The target is a DUF3870 domain-containing protein from Bacillota, and the binder is a nanobody.

Target sequence: MKTSEIFISGYARLPQGITAEEMYTVMVVGMVVDKDTGLILDVECSLVTDLAKKFIKDLLVGKSLEHISEIEEALTLRYFGSARKALISAIKIAYEKYRQILSES

Starting nanobody: EVQLLESGGGEVQPGGSLRLSCAASGFIISLRGSSWYRQAPGKQREWVSHITRDGKTYYAESVKGRFTISRDNAKNTLYLQMSSLRAEDTAVYYCARYPIKRKGSPSVWGQGTLVTVKP

Predicted structure:
Amino acid sequence: MKTSEIFISGYARLPQGITAEEMYTVMVVGMVVDKDTGLILDVECSLVTDLAKKFIKDLLVGKSLEHISEIEEALTLRYFGSARKALISAIKIAYEKYRQILSES
Amino acid sequence: EVQLLESGGGEVQPGGSLRLSCAASGFIISLRGSSWYRQAPGKQREWVSHITRDGKTYYAESVKGRFTISRDNAKNTLYLQMSSLRAEDTAVYYCARYPIKRKGSPSVWGQGTLVTVKP
């Protein structure tokens, strides 16, 4: 029986708010996904606090990449952390990799 | 043609157990992953559990250790065994089929089966 779970990831740059010099860190989002359904089964992101990481995991697990606009809406409406834009961008990059994997199958 | 029919709901006391069934017709349930969702009155629909095509199981944090998803391929039926039920588990439970095509085929939901956990 062929496995349907895949790991995908996405990246986005974060500007550092350092007064002397501007430095970049990277927002990373990794996802375990059932490729047959687009269902997000697990999520980890490079947010600093465990509370924020858990909130994002709880928000996204059980949603489907086949409905990416619902994922964006949920983040826009409920996640007001400083890295929201970068998080959404990283998720969209992971989504594009998911679409690419489906098109190659 | 494609249909999902949930059954097995009912009233149960806290700490009790129920087994929900989801009979599929018009497609083979084991060819795709399948999920259980629930919706309490006045709340948004909530993901509960998922079983992948290859049989791996996943659970929402709120039900881990209490609920077990399984599948009987010969009967073309998905199950949710619920134990240690609590008042907050009261909801209509739905099984869901994800479309084979990403485009043009909507998700199919069953009619739902009501689970009531009484105080």
């Amino acid at each position: 029986m062929k496995t349907s779970e895949i790991f995908i990831s996405g990246y986005a740059r974060l500007p550092q708010g350092i007064t002397a010099e501007e430095m970049y860190t990277v927002m990373v989002v990794g996802m375990v996904v059932d490729k047959d359904t687009g269902l997000i089964l697990d999520v980890e992101c490079s947010l600093v606090t465990d509370l924020a990481k858990k909130f994002i995991k709880d928000l996204l697990v059980g949603k489907s990449l086949e409905h990416i606009s619902e994922i964006e809406e949920a983040l826009t409406l409920r996640y007001f952390g400083s890295a929201r834009k970068a998080l959404i961008s990283a998720i969209k990059i992971a989504y594009e990799k998911y679409r690419q994997i489906l098109s190659e199958s | 043609e494609v249909q999902l029919l949930e059954s097995g709901g009912g009233e149960v006391q806290p700490g009790g157990s129920l087994r929900l069934s989801c009979a599929a017709s018009g497609f083979i349930i084991s060819l795709r992953g399948s999920s259980w969702y629930r919706q309490a009155p006045g709340k948004q629909r909530e993901w509960v559990s998922h079983i992948t095509r290859d049989g791996k199981t996943y659970y929402a944090e709120s039900v881990k250790g209490r609920f077990t998803i399984s599948r009987d391929n010969a009967k073309n039926t998905l199950y949710l065994q619920m134990s240690s039920l609590r008042a907050e588990d009261t909801a209509v439970y739905y099984c869901a089929r994800y479309p084979i095509k990403r485009k043009g085929s909507p998700s199919v939901w069953g009619q739902g089966t009501l689970v009531t956990v009484k105080p």

The site spans the target's strand residues E5, D34, L39 and L41, and loops carrying K2 to S4, D36, T37, V61, G62, E66 and H67. Residues are numbered sequentially, not by an antibody scheme. Every structure and outcome here is a computed prediction, untested by experiment. Each variant is built on the best design so far, the incumbent, and compared with it.

## S30D, D54H and S107E

The binder's D54, in CDR2, touches target M1 and hydrogen-bonds to T3, but lies near the like-charged E5. Binder S107 grazes target H67, and S30 has no steady contact. What do S30D, D54H and S107E do together?

They are predicted to improve binding greatly, making this variant the incumbent. H54 rests against target K2 and S4, while E107 hydrogen-bonds to H67 despite nearby E66. The pose shifts: binder R53 loses its salt bridge to target D36, but binder R32 engages D36 and E66, and binder Q44 reaches R78. Relieving repulsion with E5 may help, though no swap is isolated.

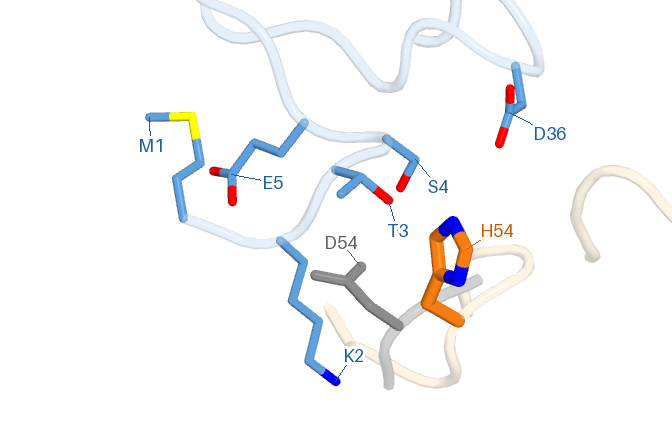
D54H, with the old side chain gray, the new one orange, and target M1 to E5 and D36 blue. Only one of the repeated predictions is pictured each time, with dashes for its possible hydrogen bonds; the text counts only contacts that most of the models share.

## T52Y

In CDR2, T52 sits against target D34. How does the larger side chain of T52Y fare?

The swap is predicted to impair binding severely, and no reliable pose emerges. There is probably too little room for a ring.

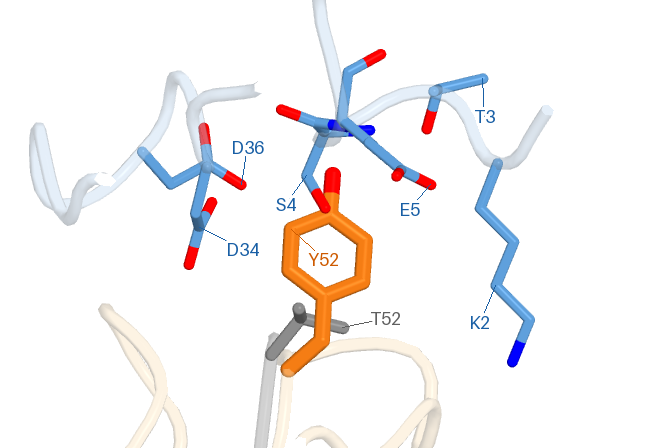
T52Y laid onto the incumbent's pose, near target E5, D34 and D36.

## H54D and Y98Q

The binder's H54 touches target K2 and S4, and its Y98, in CDR3, touches T37. What follows from H54D with Y98Q?

A large impairment of binding is predicted, with no dependable pose. Restored repulsion with target E5 or lost aromatic packing could be responsible.

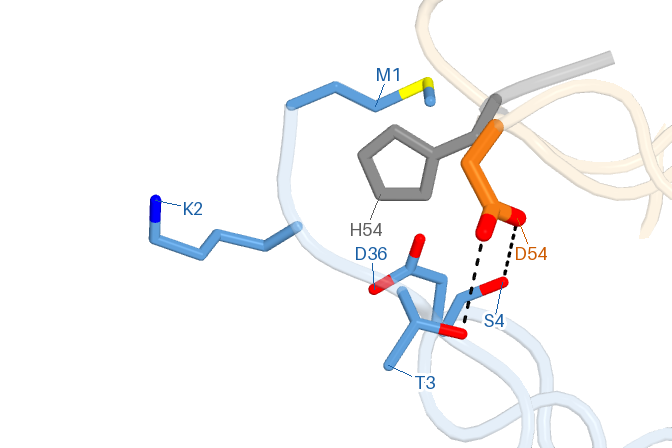
H54D beside target M1 to S4 and D36.

## R32N, R53T and K56G

Binder R32 and K56 form salt bridges with target E66 and E5, respectively. R32 also hydrogen-bonds to the backbone of target D36, a residue R53 grazes. What happens with R32N, R53T and K56G?

This variant is predicted to impair binding. N32 still touches D36, but T53 and G56 make only faint contact. Both bridges are gone, and this acidic surface may miss the positive charge.

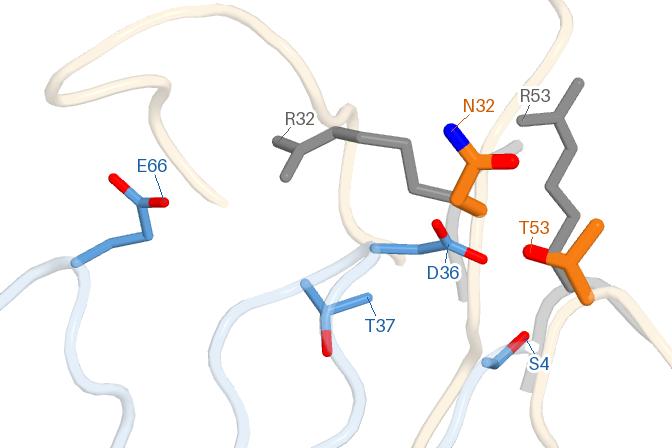
R32N and R53T with target S4, D36, T37 and E66.

## S35P and G55A

The binder's S35 brushes target L39, while its G55 has no steady partner. Do S35P and G55A matter?

Together they are predicted to impair binding sharply. Their own contacts hardly change, but the pose shifts and binder R32 loses its bridge to target E66, although binder R53 and Y98 gain contacts. Adding proline or removing glycine may strain the backbone.

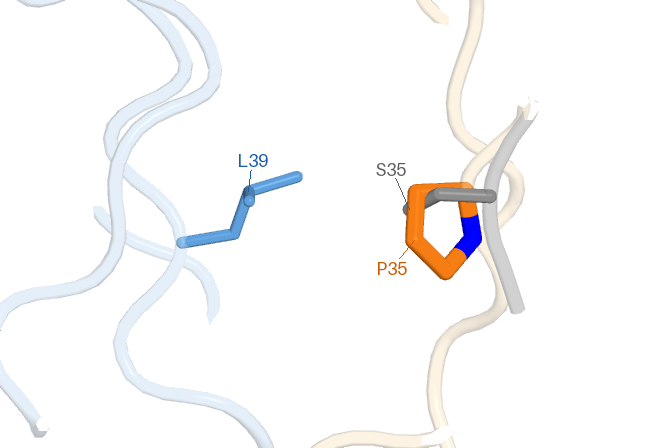
S35P next to target L39.

## Y58K

Y58, in CDR2, hydrogen-bonds to target E5 and lies against E5 and L41. How does Y58K suit those neighbors?

It is predicted to impair binding heavily, leaving the pose uncertain. A charge opposite to E5 apparently cannot replace tyrosine's ring and hydroxyl.

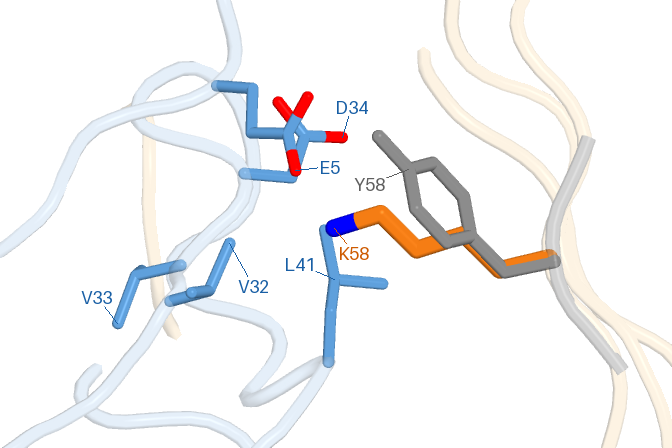
Y58K overlaid on the incumbent's pose, near target E5, D34 and L41.

## G55D, Y58A and Y98D

Binder Y58 contacts target E5 and L41, binder Y98 contacts T37, and G55 has no lasting contact. What comes of G55D, Y58A and Y98D?

The prediction is greatly impaired binding, without a settled pose. Removing two rings while adding acids near an acidic site plausibly costs both packing and charge compatibility.

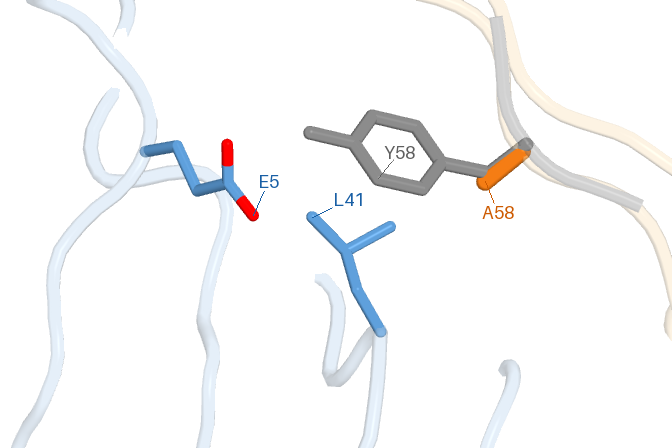
Y58A placed on the incumbent's pose, with target E5 and L41.

## R53N

The binder's R53 only skims target D36. What does R53N change?

It is predicted to impair binding strongly. Yet N53 gains a hydrogen bond to D36, and binder K103 meets target L102, so the contacts do not explain the result.

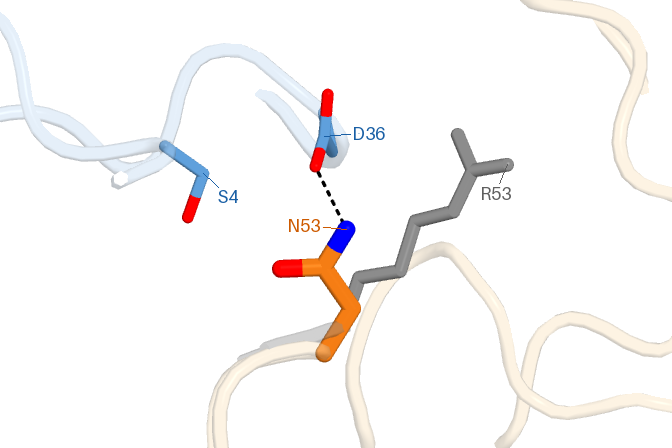
R53N near target S4 and D36.

## Y58M and E107Q

Binder Y58 and E107 hydrogen-bond to target E5 and H67, respectively. How do Y58M and E107Q compare?

Binding is predicted to be much impaired. M58 keeps the packing against target E5 and L41, but Q107 scarcely reaches H67. Losing both hydrogen bonds may outweigh a regained salt bridge from binder R53 to target D36.

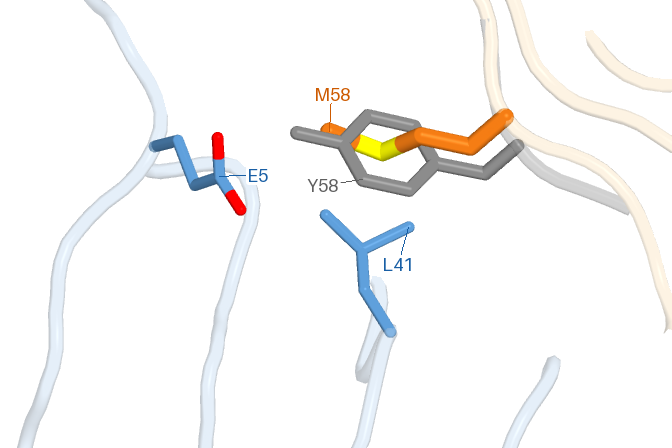
Y58M with target E5 and L41.

## R32S, T52Y and Y58N

The binder's R32 engages target D36 and E66, its T52 meets D34, and its Y58 meets E5 and L41. Where do R32S, T52Y and Y58N lead?

They are predicted to impair binding severely, and no trustworthy pose forms. T52Y does this alone, so the other swaps cannot be judged.

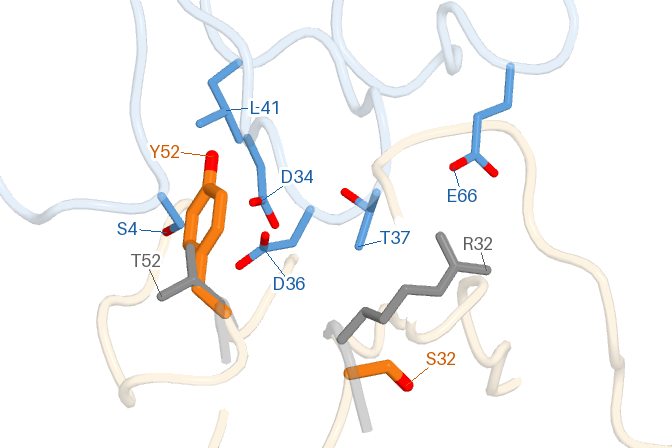
R32S and T52Y laid onto the incumbent's pose, near target D34, D36 and E66.

## K56Q

In CDR2, K56 forms a salt bridge with target E5. What is the effect of neutralizing it with K56Q?

The swap is predicted to improve binding and joins the incumbent. Q56 gives up the bridge to touch and hydrogen-bond with target T3. An exposed salt bridge can be worth little, and the amide may hold the target's N-terminal loop more usefully.

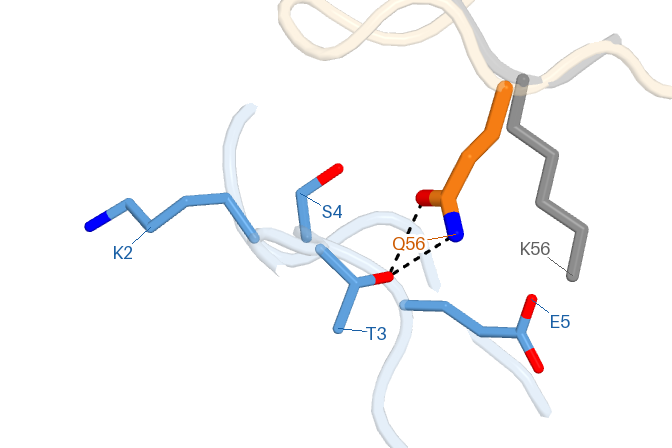
K56Q beside target K2, T3, S4 and E5.

## R32S, T52R and H54D

Binder H54 now lies along target K2, T3 and S4, while binder T52 meets D34 and binder R32 holds D36 and E66. What about R32S, T52R and H54D?

Greatly impaired binding is predicted, with no convincing pose. Arginine may crowd position 52 despite complementing D34's charge, though either other swap could contribute.

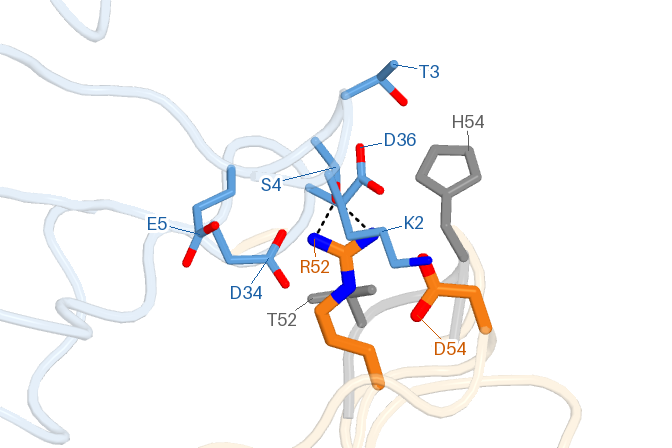
T52R and H54D with target K2 to E5, D34 and D36.

## I29E and L31W

Neither I29 nor L31, both in CDR1, steadily touches the target. Do I29E and L31W make a difference?

The pair is predicted to improve binding, and both swaps pass into the incumbent. Neither new residue makes steady contact, so the interface offers no explanation. An effect on loop shape is possible.

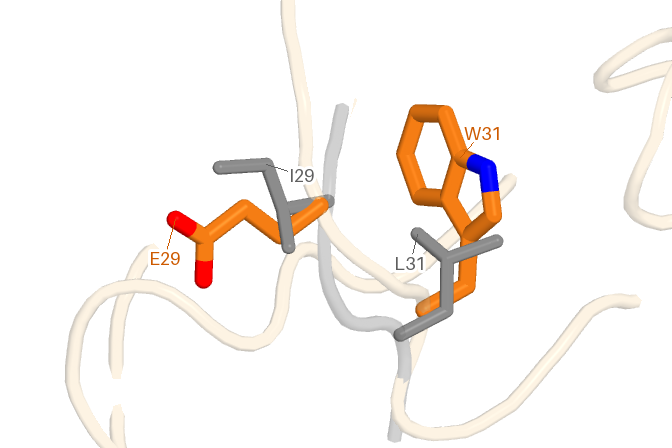
I29E and L31W, with no target residue close enough to draw.

## R32S and H54D

Binder R32 still holds target D36 and E66, and binder H54 still lines K2 to S4. How do R32S and H54D fare with T52 intact?

They are predicted to impair binding greatly. S32 touches D36 but loses the hydrogen bond and salt bridge. D54 bonds to the backbone of target S4, while binder Q56 loses its bond to T3. The losses probably outweigh the gain.

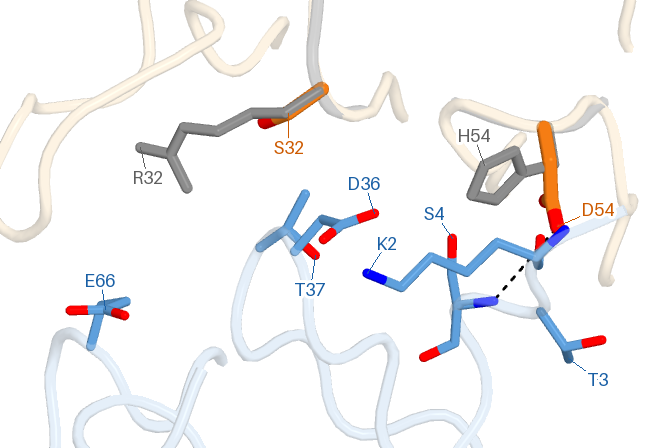
H54D and R32S near target K2 to S4, D36 and E66.

## T52K and Q56N

The binder's T52 rests on target D34, and its Q56 bonds to T3. What results from T52K with Q56N?

A steep impairment of binding is predicted. K52 touches D34 and hydrogen-bonds to target S4, but N56 has no steady contact. Binder H50 leaves target L41, and binder H54 leaves K2 and S4. Lysine may displace its neighbors, and asparagine may be too short.

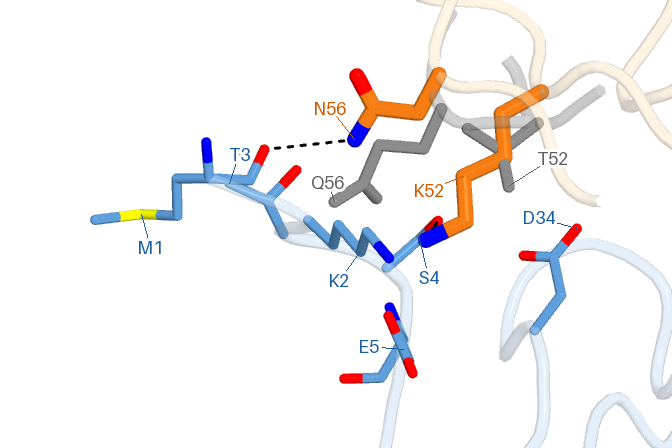
T52K and Q56N with target M1 to E5 and D34.

## R53S

Binder R53 has only glancing contact with target D36. What does R53S do?

Predicted binding is essentially unchanged, so the incumbent keeps R53. S53 hydrogen-bonds to D36, as N53 does with a far poorer outcome, suggesting that this bond decides little.

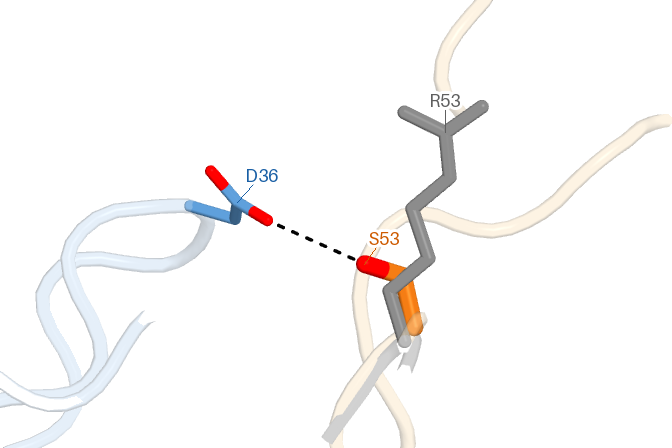
R53S next to target D36.

## H50V

H50, in CDR2, hydrogen-bonds to target D34 and nestles against T37, L39 and L41. How does hydrophobic H50V suit this patch?

It is predicted to impair binding severely. V50 retains only L39, and binder Q56 loses its bond to target T3, although binder R102 gains contact with L102. Valine seems to lack both the reach and the polarity needed.

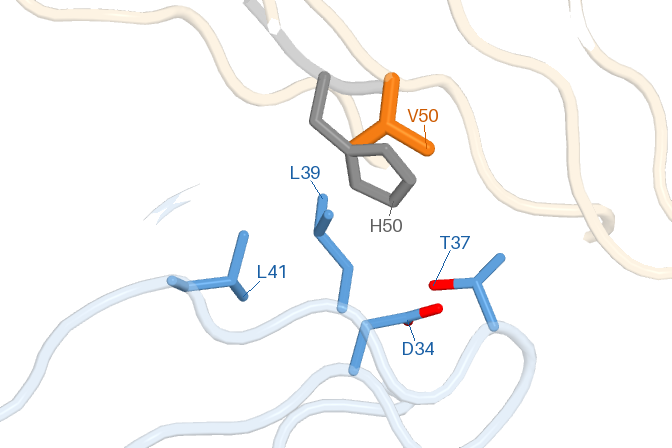
H50V among target D34, T37, L39 and L41.

## What this target wants

The best design carries I29E, S30D, L31W, D54H, K56Q and S107E, which together are predicted to improve binding greatly over the start.

Final sequence: EVQLLESGGGEVQPGGSLRLSCAASGFIEDWRGSSWYRQAPGKQREWVSHITRHGQTYYAESVKGRFTISRDNAKNTLYLQMSSLRAEDTAVYYCARYPIKRKGSPEVWGQGTLVTVKP

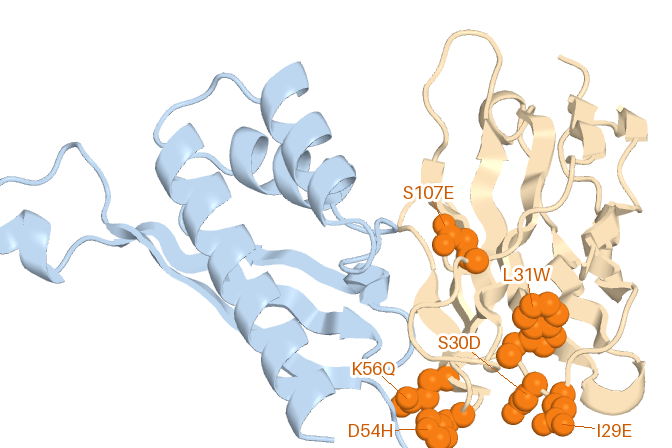
The final complex, with the target pale blue, the binder pale orange, and side chains that differ from the start as orange spheres.

The predictions favor a CDR2 that combines packing with hydrogen bonds: histidine at 50 against target D34 and the leucines, compact threonine at 52, glutamine at 56 for T3, and tyrosine at 58 for E5 and L41. Single swaps support each choice.

Combined swaps suggest keeping binder R32 for target D36 and E66, H54 for the N-terminal loop, Y98 for T37 and E107 for H67, along with E29 and W31 outside the interface. Framework Y37, Q44 and W47 also contact the target but are never varied.

The predictions disfavor long or bulky side chains at binder position 52 and asparagine at 53. Less certainly, they disfavor aspartate at 54 and proline at 35 paired with alanine at 55. Although the site is acidic, they give no general reward for placing a positive charge beside an acid.